Mutational analysis of a minibinder for a bacterial cyclophilin-like fold protein

The starting design is a 77-residue minibinder that lays a strand, a loop and a helix against a largely loop-built surface of its target, a bacterial cyclophilin-like fold protein. All structures and binding outcomes described here are computed, not measured.

Target sequence: MKRAIFIAIILAFSNLYGSNDMKIYVKANNNTVVFKLNNSTASKELYSQLPLKIKVENYSTNEKIFYPPNKLSTSNTPLANAKNGTLAYYAPWGNVVMFYKDFGTGSGLFELGSVESGKEDIPNLFGTIEITKD

Starting binder sequence: MIKEEEKKLTLEEVKEFILEEFKKRGIKISLVVDEKTLLVKFYKGNKYIEFQIKDEGKKITLKQAKGLVEYLYEESQ

Co-folded model of the target and the binder:
């Protein structure tokens, strides 16, 4: 008596389709900022580390930054041409950047995505932020 | 009191730090500070690597300079 096992293979295909809709929700007190991630290696690695509860810092007059616990691989990740609302990764320091003014390009600066909602609230993120998938 | 790794460096100080760290590792590099830009140049075999660090009005911390050294070292491999 032989019985076939047919169940295991279908689940792999659903994971591939899900990666195209990666959004992150950055919350601090009264503010929620939503970024839509691109489909890069760095973006997938950031997404895999969520949820995060982490300190946000000011850098210069145009950036809010945080340091994910694990550095992101930048293979298959586009270089950024950063604008107001760009989400980027600065590989030399290992920090994610939320731009709230135009910046442009830079060596080691990679694009992770862009703001979908709450762009005006990026400069108001301070202290400890919560970053989730929903 | 400022933690040692939070000490802020000028571009000239960042240049000297990178030069010393690469010297320790036996890697020849060329570093130039031109106005607000630190330019790092080196060869890996026949491949020429050039990296720019811009001063955007805020000084680089020692922690950041260390991260930059490790990044550039990996790029040189």
């Amino acid at each position: 008596m032989k019985r076939a096992i047919f169940i295991a293979i279908i689940l792999a295909f659903s994971n591939l389709y899900g990666s195209n809709d990666m959004k992150i929700y950055v919350k601090a007190n009264n503010n929620t900022v939503v970024f839509k991630l691109n489909n890069s290696t760095a973006s997938k690695e950031l997404y895999s580390q969520l949820p995060l509860k982490i300190k946000v810092e000011n850098y210069s007059t145009n950036e809010k930054i945080f340091y994910p616990p694990n550095k992101l691989s930048t293979s298959n990740t586009p270089l950024a041409n950063a604008k107001n609302g760009t989400l980027a990764y600065y590989a030399p320091w290992g920090n994610v950047v939320m731009f709230y003014k135009d910046f442009g390009t830079g060596s080691g600066l990679f694009e992770l995505g862009s703001v979908e909602s709450g762009k005006e609230d990026i400069p108001n993120l301070f202290g400890t932020i919560e970053i989730t998938k929903d | 009191m400022i933690k040692e790794e939070e000490k802020k460096l000028t571009l000239e100080e960042v240049k000297e730090f990178i030069l010393e760290e690469f010297k320790k590792r036996g890697i020849k590099i060329s570093l130039v500070v031109d106005e607000k830009t630190l330019l790092v140049k080196f060869y890996k075999g026949n491949k020429y690597i050039e990296f720019q660090i811009k001063d955007e009005g805020k000084k680089i911390t020692l922690k950041q300079a260390k991260g930059l050294v490790e990044y550039l070292y990996e790029e040189s491999q």

On the binder's fourth strand, F51 rests against target P92, S107 and G108, and the backbone of Q52 hydrogen-bonds to S107. In the following loop, binder E56 touches target F103 and bonds through its backbone to S60, while binder K58 lies along Y59 and S60 and bonds to the N58 backbone. Binder I60, on the fifth strand, and Q64, on the second helix, meet target W93. Further along that helix, L68 covers target P92, and Y71 covers A91 and P92. Each variant is built on the current lead, initially this design, and mutations always refer to the binder.

Predicted affinity after L19->K/G67->A stands above that of the starting design. Position 19, in the first helix, makes no persistent target contact with either side chain, and position 67, in the second, only grazes target P92 before and after. The contacts do not explain the gain. Alanine may steady the helix better than glycine, but neither mutation is tested alone. Both are carried forward.

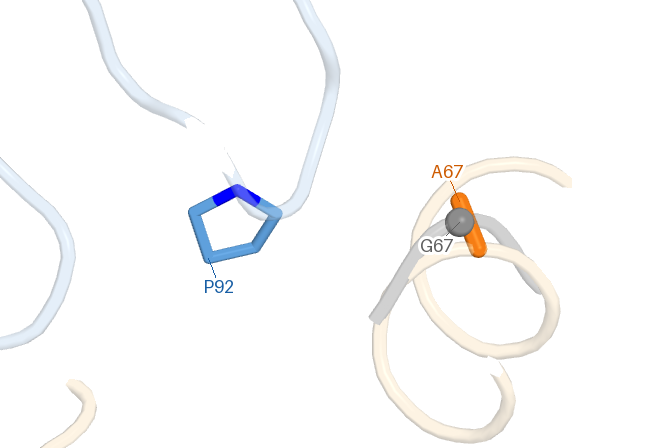
G67->A beside target P92, with the old side chain in gray, the new one in orange and target residues in blue. These views use one predicted model apiece and draw its polar contacts as dashes; the text counts only contacts that most of the models share.

After F51->I, the binder is expected to show a large loss in affinity relative to the current lead. The variant cannot be placed reliably on the target. A shorter, branched side chain probably cannot replace the flat ring lying against target P92, S107 and G108.

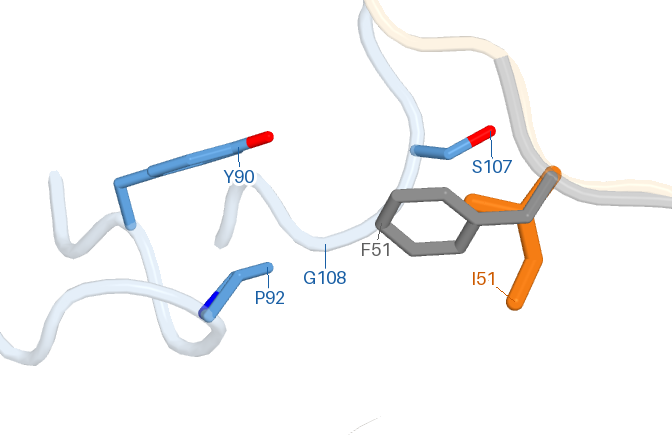
F51->I overlaid on the earlier design's pose, with target Y90, P92, S107 and G108.

Due to F51->Y, the modelled interaction is severely undermined. The ring is preserved, yet the binding mode again becomes uncertain. Together with the isoleucine result, this suggests a close-fitting site that needs the shape of phenylalanine and accommodates an added hydroxyl poorly.

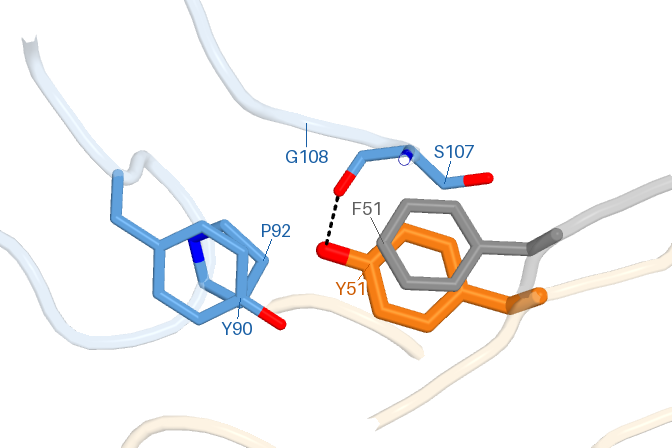
F51->Y with target Y90, P92, S107 and G108.

Computed affinity after D55->T stands above that of the current lead. In the binder loop, D55 has no lasting contact, whereas T55 hydrogen-bonds through its backbone to target Y59. Binder Q52 also gains a backbone-to-backbone bond with target S107, K54 settles on F103, and E56 packs against S60, although F51 loses touch with P92 and G108. Threonine favors extended backbones and may help seat this segment. The mutation is kept.

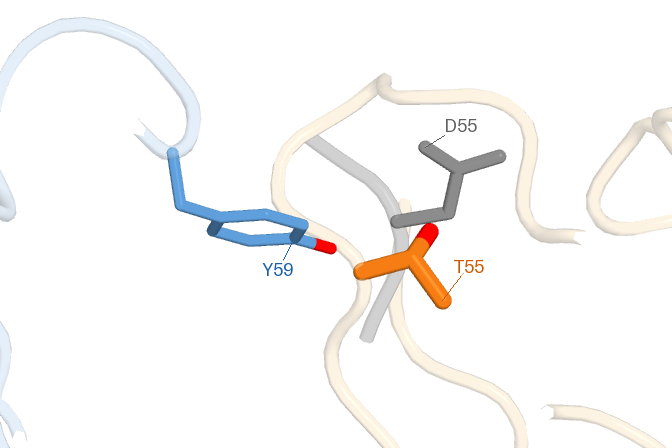
D55->T with target Y59.

After K54->E/K58->R, the binder is predicted to show a steep loss in affinity relative to the current lead. No dependable pose remains. In the lead, K54 on the fourth strand lies on target F103 and bonds to the T105 backbone, while K58 rests on Y59 and S60. Glutamate cannot donate a hydrogen bond as lysine does, which is a plausible cause, though the arginine may also contribute.

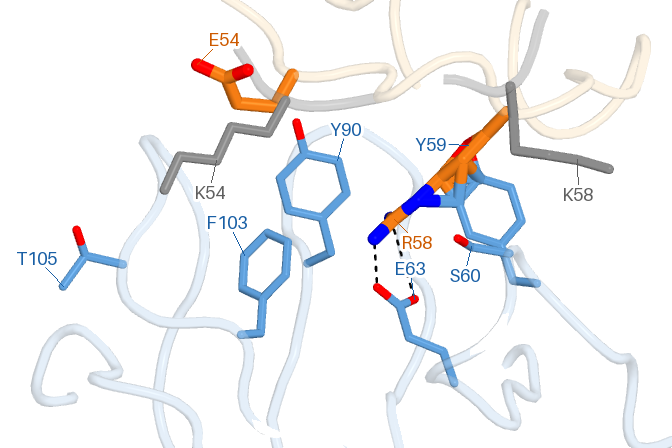
K54->E/K58->R with target Y59, S60, E63, Y90, F103 and T105.

Due to K54->L, the predicted interaction is greatly weakened. The complex is no longer well defined. Leucine could still offer a nonpolar surface to target F103, so the result points to a need for the reach of lysine and the amine that bonds to T105.

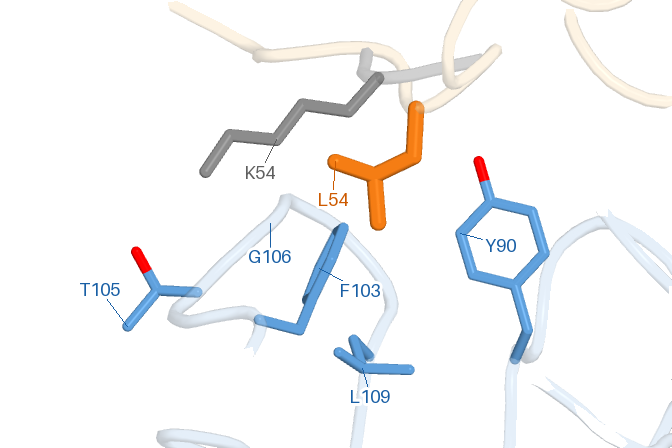
K54->L with target Y90, F103, T105, G106 and L109.

Modelled affinity after Q52->S stands far below that of the current lead. No convincing arrangement emerges. Q52 holds target S107 through its backbone, which serine retains, so the contacts give no direct explanation. The longer side chain may support the strand or shield its bonds from water.

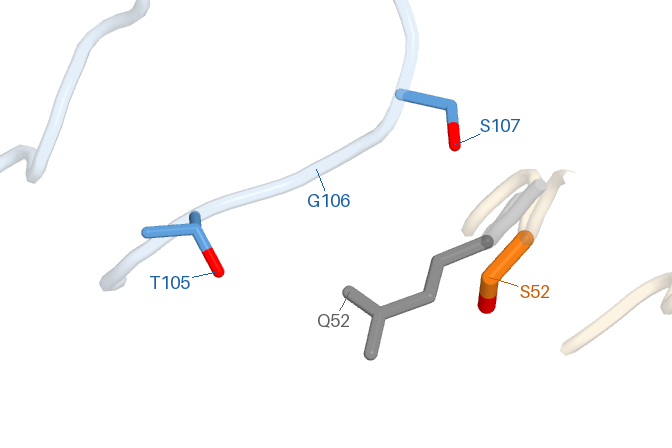
Q52->S with target T105, G106 and S107.

After E56->M/Y71->A, the binder is expected to show a large loss in affinity relative to the current lead. Its position on the target becomes uncertain. In the lead, E56 packs against target S60 and F103 and bonds to N62, despite the nearby like charge of E63. Y71 covers target P92 and G108 and bonds to the G108 backbone. The pair removes both polar groups and the ring, and the effects cannot be separated.

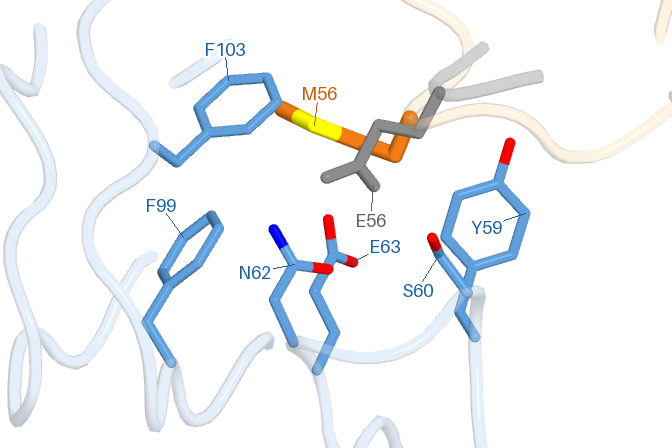
E56->M overlaid on the earlier design's pose, with target Y59, S60, N62, E63, F99 and F103.

Due to E56->P, the computed interaction is severely undermined. The variant has no reliable pose. Proline removes the charge near target E63, but it cannot make the side-chain bond to N62 and restricts the loop, which probably outweighs any relief.

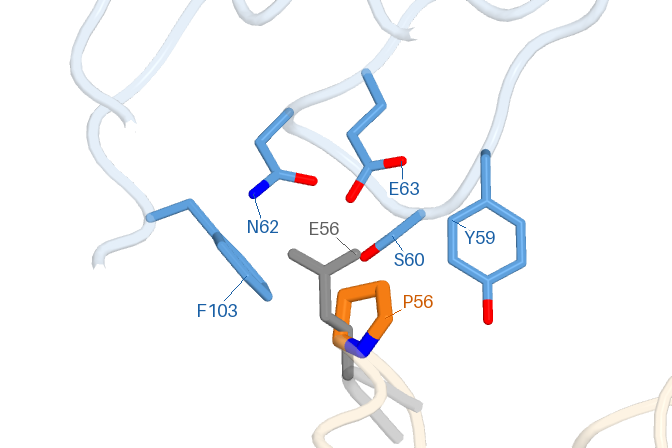
E56->P with target Y59, S60, N62, E63 and F103.

Predicted affinity after Q52->W/K54->R stands below that of the current lead. W52 spreads over target T105 and G106 and still hydrogen-bonds to S107, but the backbone-to-backbone bond disappears. R54 stays on target F103 and bonds to that residue's backbone instead of T105. Binder F51 regains P92 and G108, while the bonds from E56 to target N62 and from Y71 to target G108 are lost. The bulkier pair seems to trade well-placed hydrogen bonds for packing.

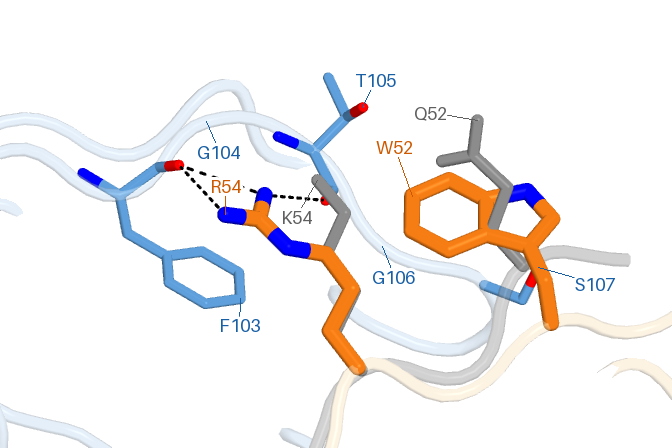
Q52->W/K54->R with target F103, G104, T105, G106 and S107.

After I60->A/Q64->M, the binder is predicted to show a sharp loss in affinity relative to the current lead. A trustworthy pose is lacking. Both original residues pack against target W93, and Q64 also bonds to it through the backbone. Alanine would leave the indole less covered and methionine may fit differently, but either could be responsible.

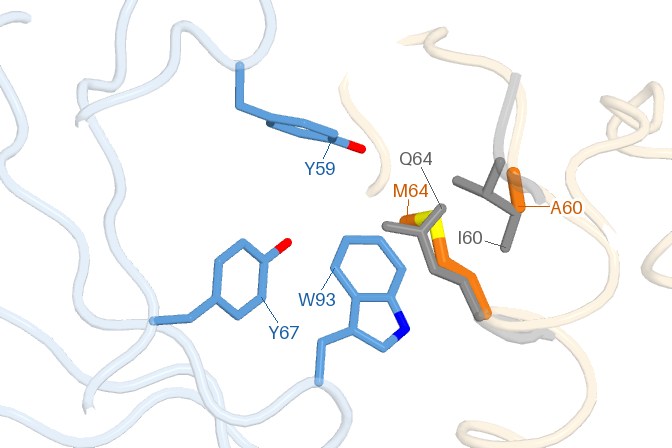
I60->A/Q64->M overlaid on the earlier design's pose, with target Y59, Y67 and W93.

Due to L31->I/F42->I, the modelled interaction is reinforced. These positions, on the second and third strands, make no sustained target contact before or after, so the contacts do not account for the gain. Isoleucine suits strands, and the pair may stabilize the sheet that presents the binding residues. Both mutations enter the lead.

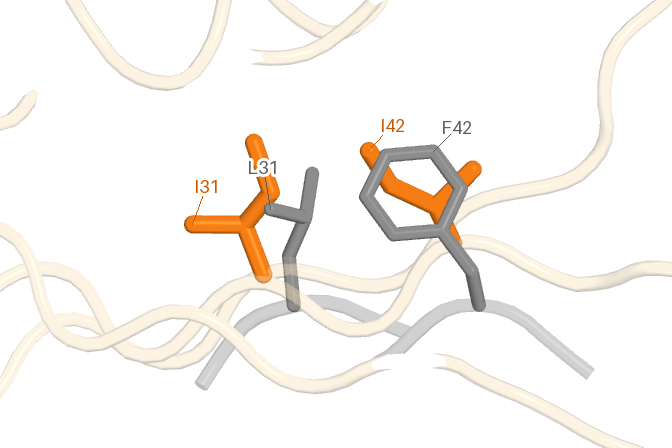
L31->I/F42->I, with no target residue close enough to be drawn.

Computed affinity after Q52->P/K54->P stands far below that of the current lead. P52 keeps the backbone-to-backbone bond with target S107 but loses the other bond to that residue. P54 packs against target Y90, F103 and G106, giving up the packing and hydrogen bond that lysine makes with T105. Proline has no amide hydrogen to donate and tends to distort strands, so the new packing is probably poor compensation.

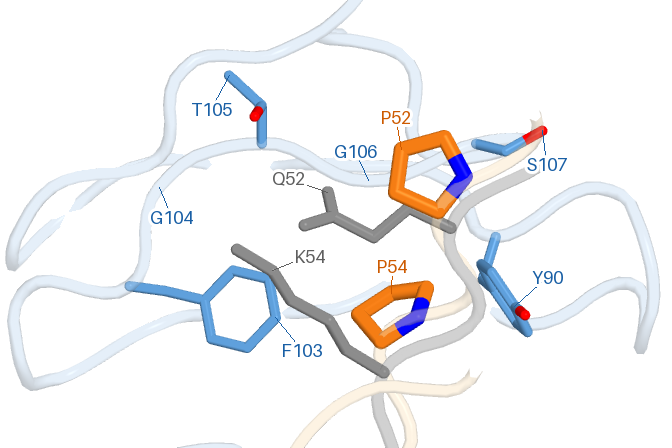
Q52->P/K54->P with target Y90, F103, G104, T105, G106 and S107.

After Y71->V, the binder is expected to show a large loss in affinity relative to the current lead. It no longer docks in a well-defined way. Valine is probably too short to span target P92 and G108, and it has no hydroxyl for the G108 backbone.

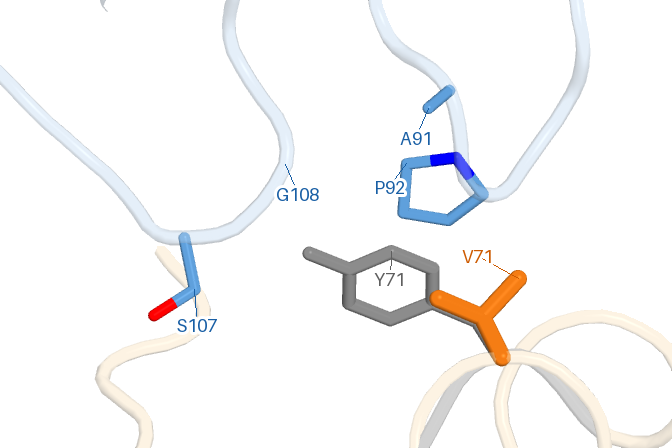
Y71->V overlaid on the earlier design's pose, with target A91, P92, S107 and G108.

Due to I53->L/Q64->I, the predicted interaction is greatly weakened. The pose is again unresolved. I53, on the fourth strand, only brushes target Y90 and S107, whereas Q64 sits against W93. Branched isoleucine may fit that helical position poorly, as methionine may have, but Q64 is never changed alone and the leucine could also matter.

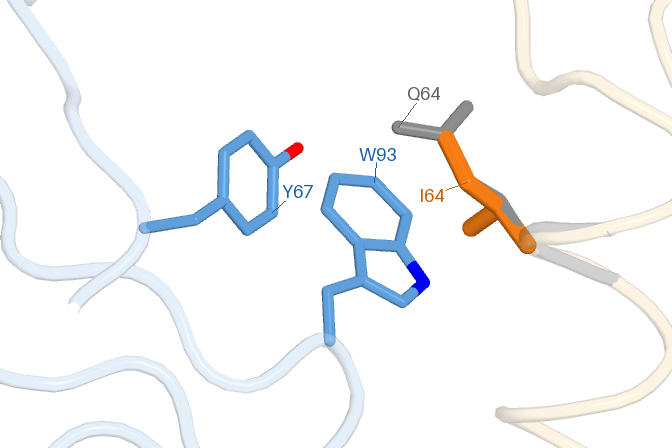
Q64->I overlaid on the earlier design's pose, with target Y67 and W93.

Modelled affinity after Y71->H stands far below that of the current lead. The binding geometry is uncertain even though histidine is aromatic and can hydrogen-bond. As with valine, the likely shortfall is in size and reach, since tyrosine covers target P92 while also bonding to G108.

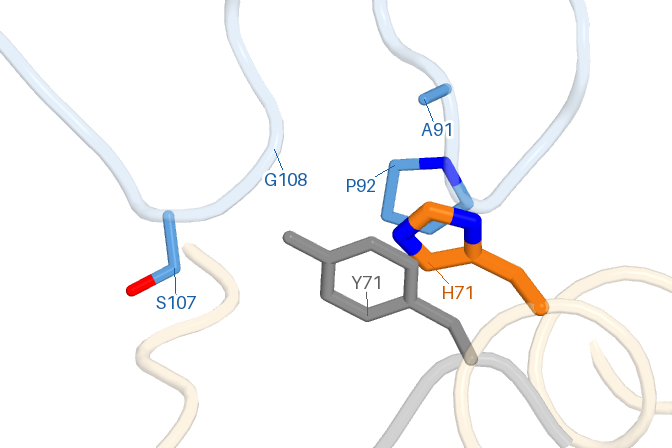
Y71->H with target A91, P92, S107 and G108.

After G57->S, the binder is predicted to show a gain in affinity over the current lead. The loop glycine has no stable contact, and serine only grazes target Y59, while binder K58 loses its packing on target S60. These small shifts explain little, though serine may make the loop less flexible. The mutation is carried forward.

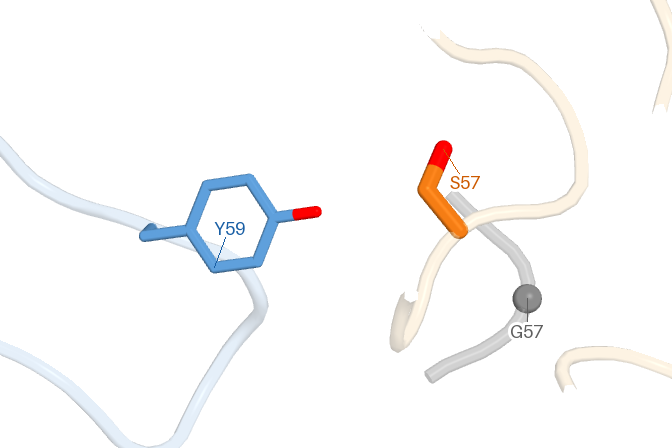
G57->S with target Y59.

Due to E56->P, now made alongside S57, the computed interaction is severely undermined. Proline retains packing on target Y59, S60 and F103, adds E63 and bonds through its backbone to S60, but the N62 bond is gone. Binder K54 also loses target T105, and T55 loses its bond to target Y59. As with the earlier proline, removing the like charge appears not to offset lost hydrogen bonding and a constrained loop.

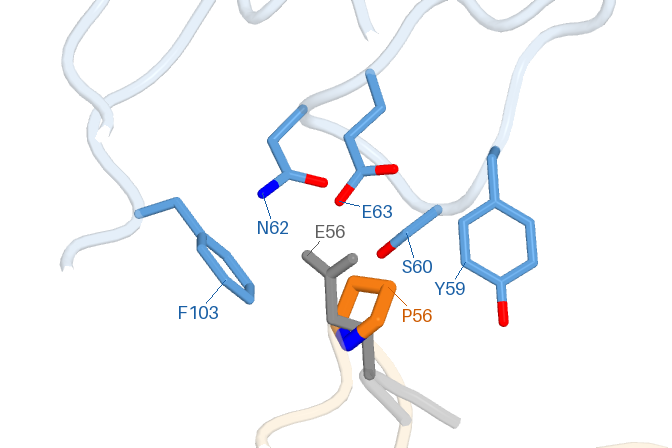
E56->P with target Y59, S60, N62, E63 and F103.

The best design overall carries L19->K/L31->I/F42->I/D55->T/G57->S/G67->A. Its predicted affinity is far above that of the starting design, and its interface is modelled with confidence.

Final binder sequence: MIKEEEKKLTLEEVKEFIKEEFKKRGIKISIVVDEKTLLVKIYKGNKYIEFQIKTESKKITLKQAKALVEYLYEESQ

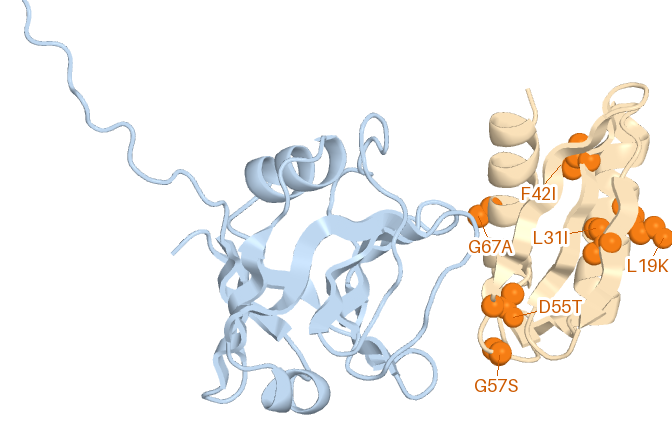
The final complex, with the target in pale blue, the binder in pale orange and side chains that differ from the start as orange spheres.

For this target, the predictions favor a binder strand and loop anchored by hydrogen bonds. They favor phenylalanine at binder position 51 against target S107, glutamine at 52 with its backbone paired to S107, and lysine at 54 lying across F103 and bonding to T105. In the loop, threonine at 55 bonds through its backbone to target Y59, glutamate at 56 reaches N62 despite neighboring E63, and serine is preferred to glycine at 57. Target W93 is met by binder I60 and Q64, although the evidence for these comes only from paired mutations. Target P92 is covered by binder L68, which is untested, and by Y71, where a full-length tyrosine also reaches G108.

The predictions disfavor proline in the contacting strand and loop, smaller side chains at 52 or 71, leucine at 54, and even close aromatic substitutes at 51 or 71. The predicted gains come from positions that began with little or no target contact, which favors keeping the main contact residues and refining the structure that supports them.